Interviewer: The target is a DUF2017 domain-containing protein from Actinomycetaceae, possibly a single domain of it: MRCFLPLVASELCGDLPVRELVTPSTGATSAEEREWFEYEAAVAASLISLELVRDLEEPTQRRIVVALEGDPVWENVEAILVDGLEAEPLVRRACAARTQEEADEVVEELLDALLEWFDVSERVQLCQALNSHN

The starting binder is an antibody Fv, numbered sequentially along each chain: VH: EVQLVQSGAEVKKPGASVKVSCKASGYTFTDSGIHWVRQAPGQGLEWIGGIRNRRGDEIYRRKFQGRVTMTADTSTSTVYMELSSLRSEDTAVYYCARANRYPFDYWGQGTLVTVSS VL: DVQVTQSPSSLSASVGDRVTITCRSSQSSILSKRYRSLSWYLHKPGKAPQLLIYETSKRASGVPDRFSGSGSGTDFTLTISSLQPEDFATYYCMQKIFNFRTFGQGTKVEIK

Here is the predicted structure of the unmutated complex.
């Protein structure tokens, strides 16, 4: 079963952090339902990544999620999901919110911003590209 | 060995301001935030807001927006909370608490603020 | 507005009883769906609150194993498996969403 690990940009450059995986709901009765449960898990992981960007004071204001199967090591990662550049202003606004109501407004817009899929072979290039703007 | 020591009780009139201090010791002050929680007589706990001690970013419950200011002084490891335009319903015990990521694991002793005419 | 409701508001129980307190959160926040952090606190008059449970089910250091937490989604439970004389107090749940906190209204546990 594919699981999702939320990250921040600085964590692309080293070993995967020790952190709780987001697992899809169980009990799917079709392939379509299983894909939906995986989508929901990926979205949940992206919101945890958003909270991490805020909590860790990350300079790179973009959500990052890795999809993996098995132990949380790079050898088991199947894809890296990264916010596009257009999402950065929204992530920045969400992280700057001073009240829950302000944060919720921005996050609703952010849920329409799809994360881009990257192959694991692009990890080093992503690490350099995403962290060079800091 | 982690300790949060708050300033003493205050008596204020409506419309005034109060500034309560919270001095931290026993840990690296800038690694955690300090949050404020109050309890009015006969009421439950109410979260007011918090501040990250390194950056000084404030967050707060919307009902306190415009009335509460929090500041951190890293040189003295002290956080201050100032509540302005006091009303009688602001009478409460005010606690500071360390937010170690998620939970409030250590609390100050509490500061009674009484607002009366 | 995120609201957190505890049930019951108060209860009476005897030493040795199993006590269950529930905490229900409104789902008004999009951020709450998959990573809501919930903690439980004990509060006695004249003392500062004390952390019991964090991250839904993890006991804080020094907290006896008769205290347990569980739950998911919007519904959470604190259980005291065998109530002791020192356990009568007011209990609060606290929800954390994106660093914002909301306390439940409290549950007073009285002996007898």
């Amino acid at each position: 079963m594919r699981c999702f690990l939320p990250l921040v940009a600085s964590e692309l450059c080293g070993d995967l952090p020790v952190r709780e995986l987001v697992t899809p709901s169980t009990g799917a009765t079709s392939a379509e339902e299983r894909e939906w449960f995986e989508y929901e898990a990926a979205v949940a992981a992206s919101l945890i990544s958003l909270e991490l960007v805020r909590d860790l004071e990350e300079p790179t204001q973009r959500r990052i999620v890795v999809a993996l199967e098995g132990d949380p090591v790079w050898e088991n990662v199947e894809a890296i999901l990264v916010d596009g550049l257009e999402a950065e202003p929204l992530v920045r606004r969400a992280c700057a919110a001073r009240t829950q109501e302000e944060a919720d407004e921005v996050v609703e817009e952010l849920l329409d911003a799809l994360l881009e899929w990257f192959d694991v072979s692009e990890r080093v290039q992503l690490c350099q590209a995403l962290n060079s703007h800091n | 060995e982690v300790q949060l020591v708050q300033s003493g009780a205050e008596v204020k009139k409506p419309g005034a301001s109060v500034k309560v201090s919270c001095k931290a010791s026993g840990y690296t002050f800038t690694d955690s935030g300090i949050h404020w929680v109050r309890q009015a007589p006969g009421q439950g706990l109410e979260w007011i807001g918090g501040i990250r001690n390194r950056r000084g970013d404030e967050i707060y419950r919307r009902k306190f927006q415009g009335r509460v200011t929090m500041t951190a002084d890293t040189s003295t490891s002290t956080v201050y909370m100032e509540l302005s335009s006091l009303r009688s319903e602001d009478t409460a015990v005010y606690y500071c608490a360390r937010a170690n990521r998620y939970p409030f694991d250590y609390w100050g002793q509490g500061t009674l603020v009484t607002v009366s005419s | 507005d995120v609201q957190v409701t505890q049930s019951p508001s108060s209860l009476s129980a005897s030493v040795g009883d199993r006590v269950t307190i529930t905490c229900r959160s409104s789902q008004s926040s999009i951020l709450s769906k998959r990573y809501r952090s919930l903690s439980w606190y004990l509060h006695k008059p004249g003392k500062a609150p004390q952390l019991l449970i964090y991250e839904t089910s993890k006991r804080a250091s020094g907290v006896p194993d008769r205290f347990s937490g569980s739950g998911s989604g919007t519904d959470f439970t604190l259980t005291i498996s065998s109530l002791q004389p020192e356990d009568f107090a007011t209990y609060y749940c606290m929800q954390k969403i994106f660093n914002f906190r909301t306390f439940g209204q409290g549950t007073k546990v009285e002996i007898k």

How does it sit?

Designer: All structures and binding effects here are computed, not measured. Light-chain Phe98 and Phe100 in CDR-L3 lie between the target helix carrying Glu51 and Arg54 and the target stretch from Ala94 to Ala103. Light-chain Lys96 forms a salt bridge with target Glu51, while CDR-L1 rests around target Leu47. Heavy-chain CDR-H2 reaches target loop residues Glu57 and Arg98.

Interviewer: In the model, do heavy-chain R52H and light-chain R34Y and F100H tighten or loosen the complex?

Designer: They loosen it greatly. Heavy-chain Arg52 normally pairs with target Glu57, light-chain Arg34 touches target Ala44, and light-chain Phe100 covers target Arg98 through Gln100. The variant cannot be placed reliably, but histidine, polar and mostly uncharged, may replace both arginine and phenylalanine poorly.

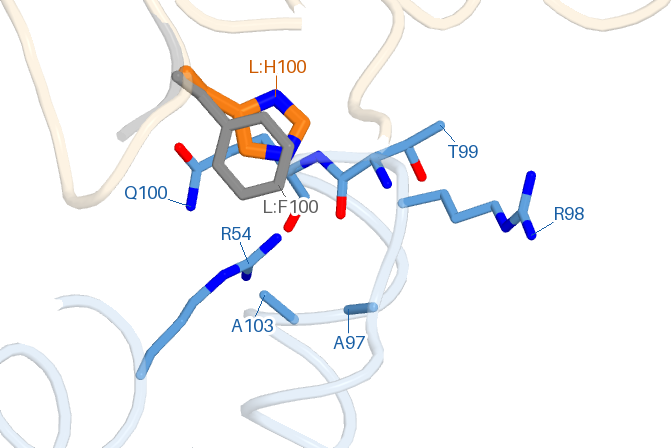
Light-chain F100H overlaid on the earlier pose, with the old side chain gray, the new one orange, and target residues including Arg98 and Gln100 blue. Each close-up shows one of several predicted models, with close polar atoms joined by dashes; the description keeps to bonds found in a majority of the models.

Interviewer: Do light-chain R34N, K96R and F100Q do anything to predicted binding?

Designer: Yes, they weaken it sharply. The original residues meet target Ala44, Glu51 and the Arg98 loop, respectively, and the new contacts are uncertain. Since K96R preserves charge, lost packing from the other two mutations seems the likelier cause.

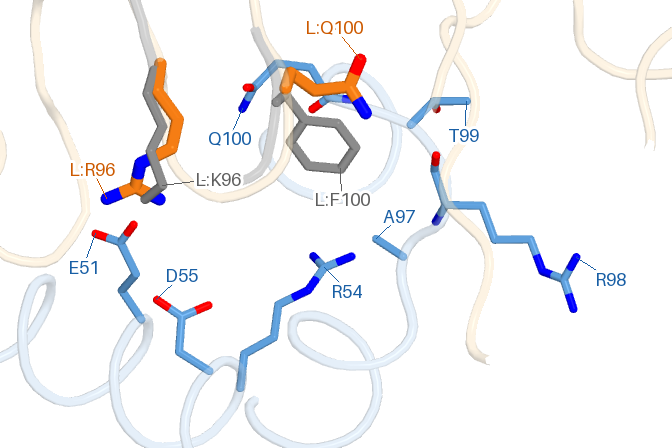
Light-chain F100Q and K96R overlaid on the earlier pose, near target Glu51, Asp55 and Arg98.

Interviewer: Are heavy-chain E58A and I59V with light-chain Y35R neutral for binding?

Designer: No, they are predicted to be detrimental. Both heavy-chain side chains shrink beside target Arg98, and a charge replaces the ring lying against target Leu47, Ile48 and Glu51. That may cost hydrophobic contact, though no dependable pose confirms it.

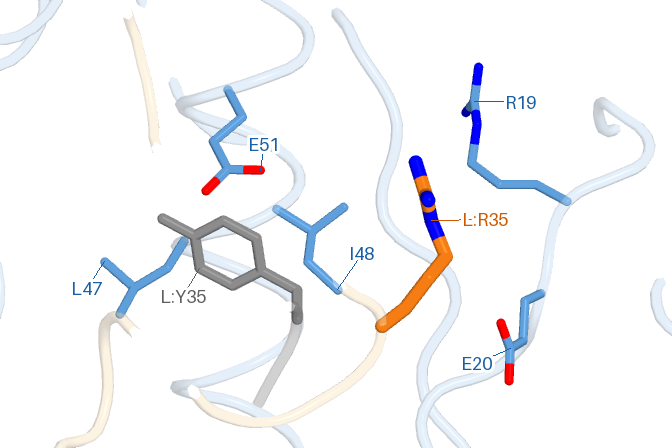
Light-chain Y35R with target Leu47, Ile48 and Glu51.

Interviewer: If light-chain F98L and F100P were the only differences, would binding stay the same?

Designer: No, predicted binding drops steeply. Both rings contacting target Arg54 and Ala103 disappear. Proline might also distort the loop, but the new arrangement is unresolved.

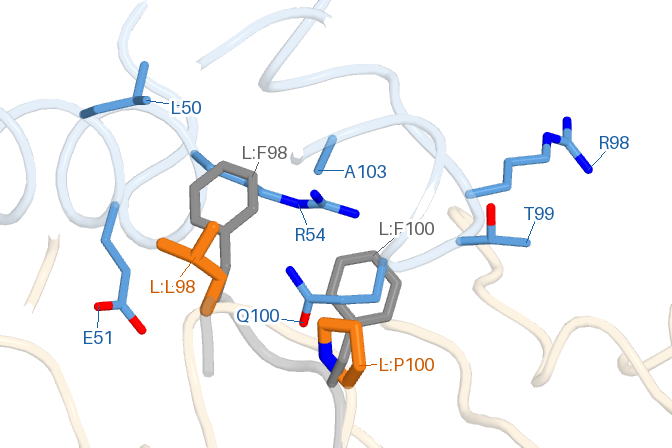
Light-chain F98L and F100P overlaid on the earlier pose, near target Leu50, Arg54 and Ala103.

Interviewer: Estimate whether light-chain I30Y and F98I improve, impair or maintain binding.

Designer: I expect them to impair it badly. Light-chain Ile30 has no lasting contact, whereas light-chain Phe98 nestles among target Leu50, Ala94 and Ala103. Branched isoleucine may fit that space poorly, although the model settles on no clear placement.

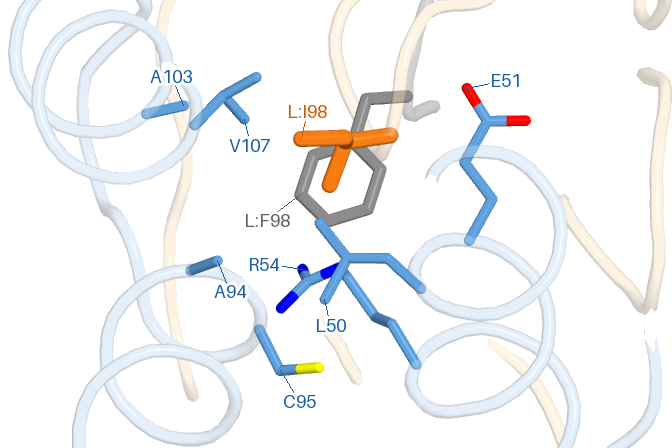
Light-chain F98I with target Leu50, Ala94 and Ala103.

Interviewer: Do light-chain K96H and F100H tighten or loosen the modelled complex?

Designer: They loosen it considerably, so the starting sequence remains the working design. Without a trustworthy pose, I can only infer that the salt bridge to target Glu51 and the packing along the target's Arg98 loop suffer.

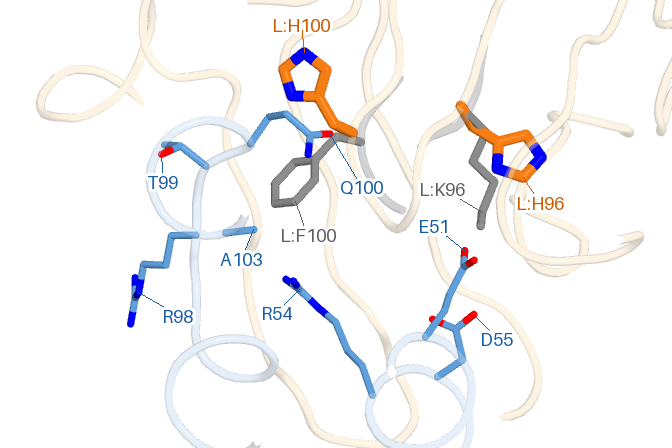
Light-chain F100H and K96H overlaid on the earlier pose, near target Glu51, Arg98 and Gln100.

Interviewer: Do heavy-chain D31S and R55I affect binding at all?

Designer: Yes, they strengthen it in the prediction, and both enter the working design. Heavy-chain position 31 makes no steady contact either way, and Ile55 leans on target Glu57 as the arginine does. Target Arg54 now packs against heavy-chain Arg52 instead of light-chain Phe100. These contacts don't clearly explain the gain.

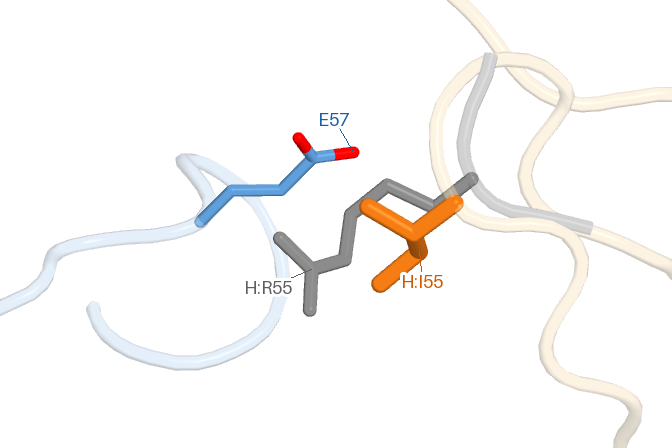
Heavy-chain R55I with target Glu57.

Interviewer: Is the combination of light-chain R34Y, F98L and N99F neutral?

Designer: No, the predicted benefit is large, and all three carry forward. Light-chain Tyr34 spreads over target Val43, Ala44, Leu47 and Leu111, where arginine in the preceding model meets only Leu47. Light-chain Leu98 gives up the ring's broad packing, touches target Val107 and hydrogen-bonds through its backbone to target Glu51. Light-chain Phe99 turns asparagine's glancing contact into packing against target Glu51, Arg54 and Cys95. The new rings plausibly bury more nonpolar surface, but no single mutation can take the credit.

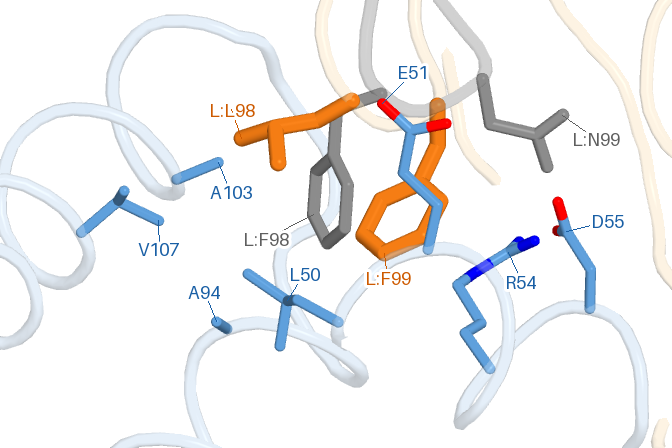
Light-chain F98L and N99F with target Glu51, Arg54 and Val107.

Interviewer: With only heavy-chain R52Y, D57N and Y102P added to that working design, would binding remain the same?

Designer: No, computed binding decreases. Heavy-chain Tyr52 removes a positive charge beside target Arg54, and heavy-chain Asn57 gains hydrogen bonds to target Arg54 and Cys95. However, heavy-chain Arg54 loses its salt bridge to target Glu57, and some light-chain packing goes. Heavy-chain position 102 has no stable contact before or after, so any proline effect is probably indirect.

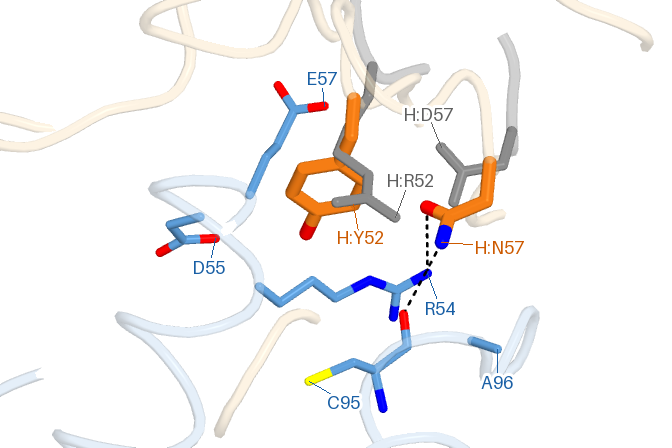
Heavy-chain R52Y and D57N with target Arg54, Asp55, Glu57 and Cys95.

Interviewer: What is your estimate for heavy-chain R52Y and N100L with light-chain K96R?

Designer: They are expected to improve binding, and they join the working design. Heavy-chain Tyr52 gives up arginine's hydrogen bond to the target Arg54 backbone, but removes the like-charge pairing and hydrogen-bonds to target Asp55. Light-chain Arg96 trades lysine's salt bridge with target Glu51 for one with Asp55, still touching Glu51. Heavy-chain Leu100, like the asparagine, makes no steady contact. Engaging target Asp55 from both chains may help, since R52Y in different company gives no overall gain.

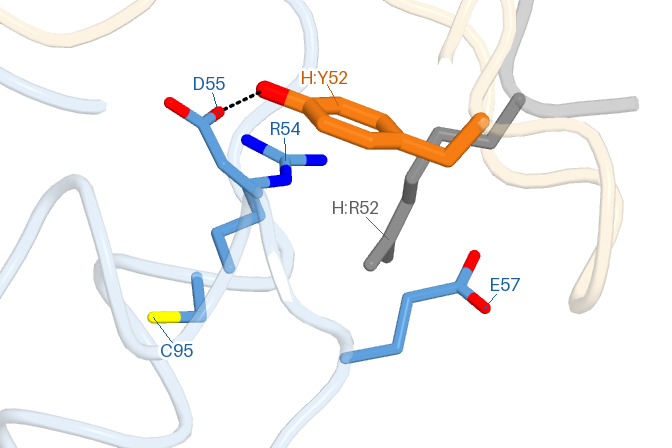
Heavy-chain R52Y with target Arg54 and Asp55.

Interviewer: Do heavy-chain R54H and light-chain R96H make the modelled complex tighter or looser?

Designer: Much looser. Heavy-chain His54 stays against target Glu57 without the salt bridge. Light-chain His96 loses the bridge to target Asp55 and only grazes Glu51. These acidic residues appear to prefer long, fully charged partners.

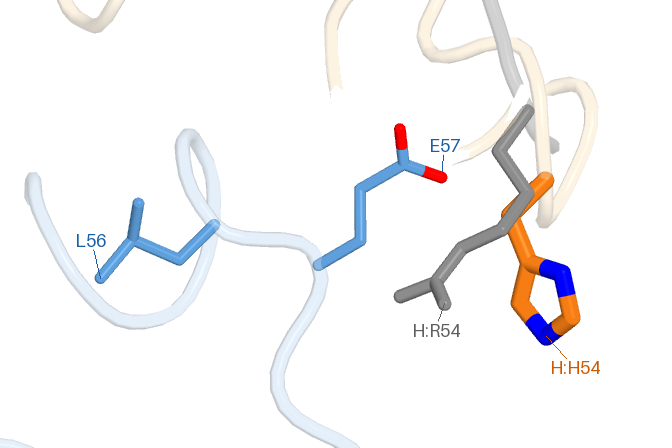
Heavy-chain R54H with target Leu56 and Glu57.

Interviewer: Do heavy-chain R54S and D57S with light-chain L98M change binding?

Designer: Yes, they greatly weaken predicted binding. Heavy-chain Ser54 hydrogen-bonds to target Glu57 but cannot pair charges, while heavy-chain Ser57 gains a hydrogen bond to target Arg54. Light-chain Met98 packs against target Leu47 and Glu51 instead of Ala103 and Val107. The binder also shifts and loses packing on target Arg98, so several losses may contribute.

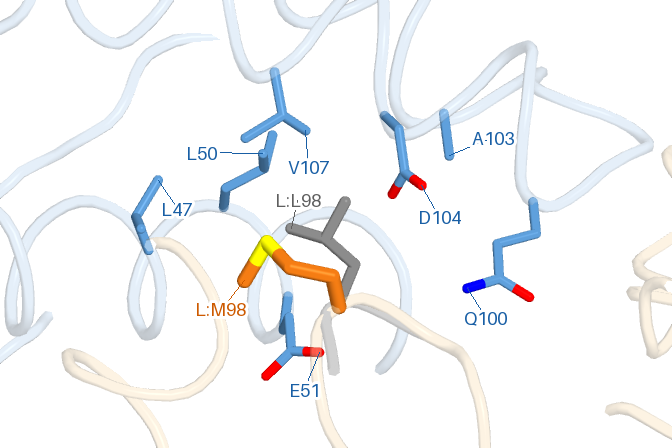
Light-chain L98M with target Leu47, Glu51, Ala103 and Val107.

Interviewer: Are light-chain F99M and F100S neutral as far as binding goes?

Designer: No, the model finds them highly detrimental. Light-chain Met99 loses the ring's contacts with target Glu51, Ala94 and Cys95. Light-chain Ser100 holds target Gln100 but releases Arg98, Thr99 and Ala103. The binder moves despite new backbone hydrogen bonds, suggesting that the rings help seat it.

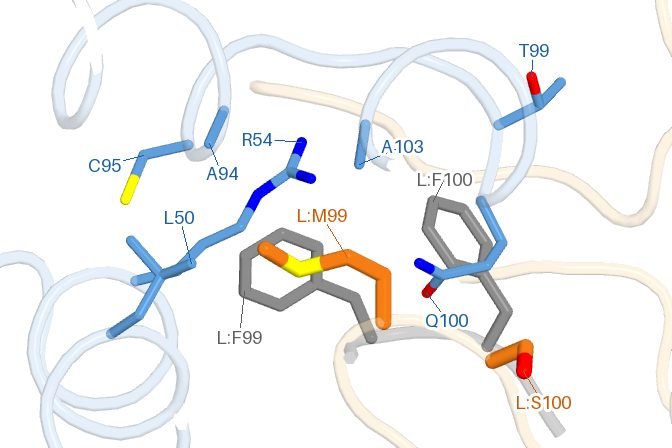
Light-chain F99M and F100S with target Ala94, Cys95, Gln100 and Ala103.

Interviewer: If only light-chain R36H and F99L differed from the working design, would binding hold steady?

Designer: No, it is predicted to fall a long way. Light-chain His36 loses arginine's hydrogen bond to the target Thr23 backbone, and light-chain Leu99 keeps only target Arg54 among the ring's partners. Heavy-chain Tyr60 also leaves target Arg98 and Thr99, so the damage seems to spread.

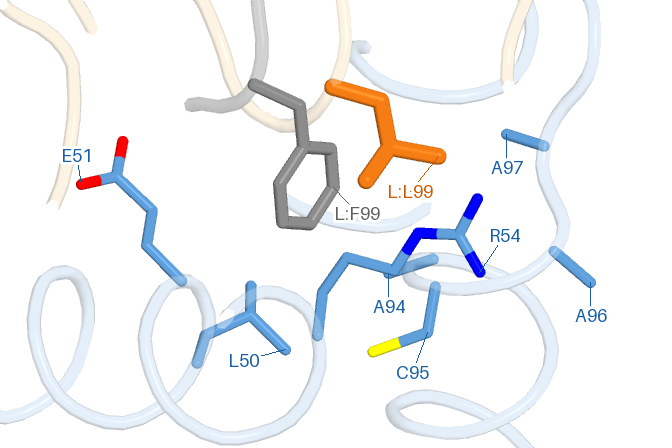
Light-chain F99L with target Leu50, Arg54, Ala94 and Cys95.

Interviewer: Would you expect heavy-chain R54F and D57T with light-chain L98F to improve, impair or maintain binding?

Designer: I expect them to impair it severely. Light-chain Phe98 adds target Leu50, Glu51 and Ala94 to leucine's packing, and heavy-chain position 57 remains peripheral. But heavy-chain Phe54 loses the salt bridge to target Glu57, and some heavy-chain packing on target Arg98 and Thr99 goes. Those losses may outweigh the extra contact.

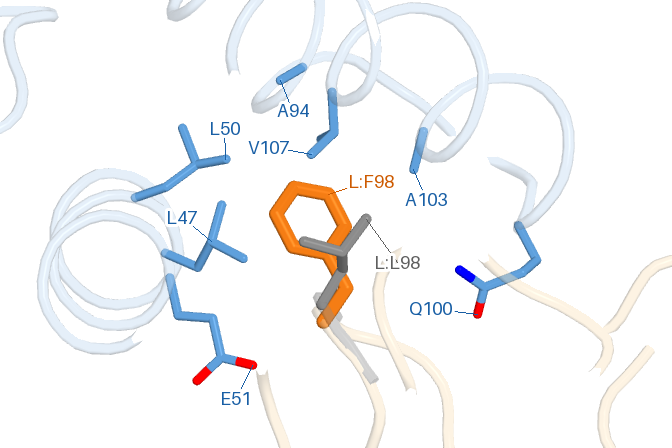
Light-chain L98F with target Leu50, Ala94, Ala103 and Val107.

Interviewer: Which design comes out best overall?

Designer: The one with heavy-chain D31S, R52Y, R55I and N100L, plus light-chain R34Y, K96R, F98L and N99F. Its interface is confidently modelled, and its predicted binding is far better than the start's: VH: EVQLVQSGAEVKKPGASVKVSCKASGYTFTSSGIHWVRQAPGQGLEWIGGIYNRIGDEIYRRKFQGRVTMTADTSTSTVYMELSSLRSEDTAVYYCARALRYPFDYWGQGTLVTVSS VL: DVQVTQSPSSLSASVGDRVTITCRSSQSSILSKYYRSLSWYLHKPGKAPQLLIYETSKRASGVPDRFSGSGSGTDFTLTISSLQPEDFATYYCMQRILFFRTFGQGTKVEIK

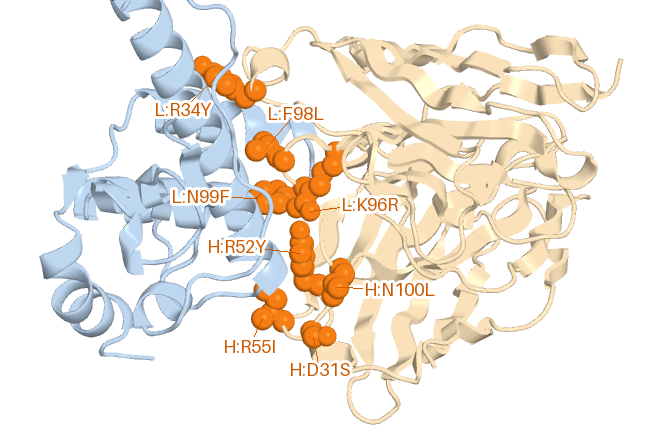
The final complex, with the target pale blue, the binder pale orange, and side chains that differ from the start as orange spheres.

Interviewer: What does this target want from a binder?

Designer: The predictions favor a hydrophobic CDR-L3, with light-chain Leu98 against target Ala103 and Val107, light-chain Phe99 between target Leu50 and Cys95, and light-chain Phe100 along the target's Arg98 loop. Light-chain Tyr34 adds a ring against target Val43 and Leu47, and heavy-chain Tyr60 holds the target Arg98 backbone.

Around that core, they favor partners for the acidic residues: heavy-chain Arg54 for target Glu57, and light-chain Arg96 with hydrogen-bonding heavy-chain Tyr52 for target Asp55. They disfavor giving up phenylalanine at light-chain 99 or 100, or positive charge at heavy-chain 54 or light-chain 96. Because every variant combines mutations, each of these preferences is an inference.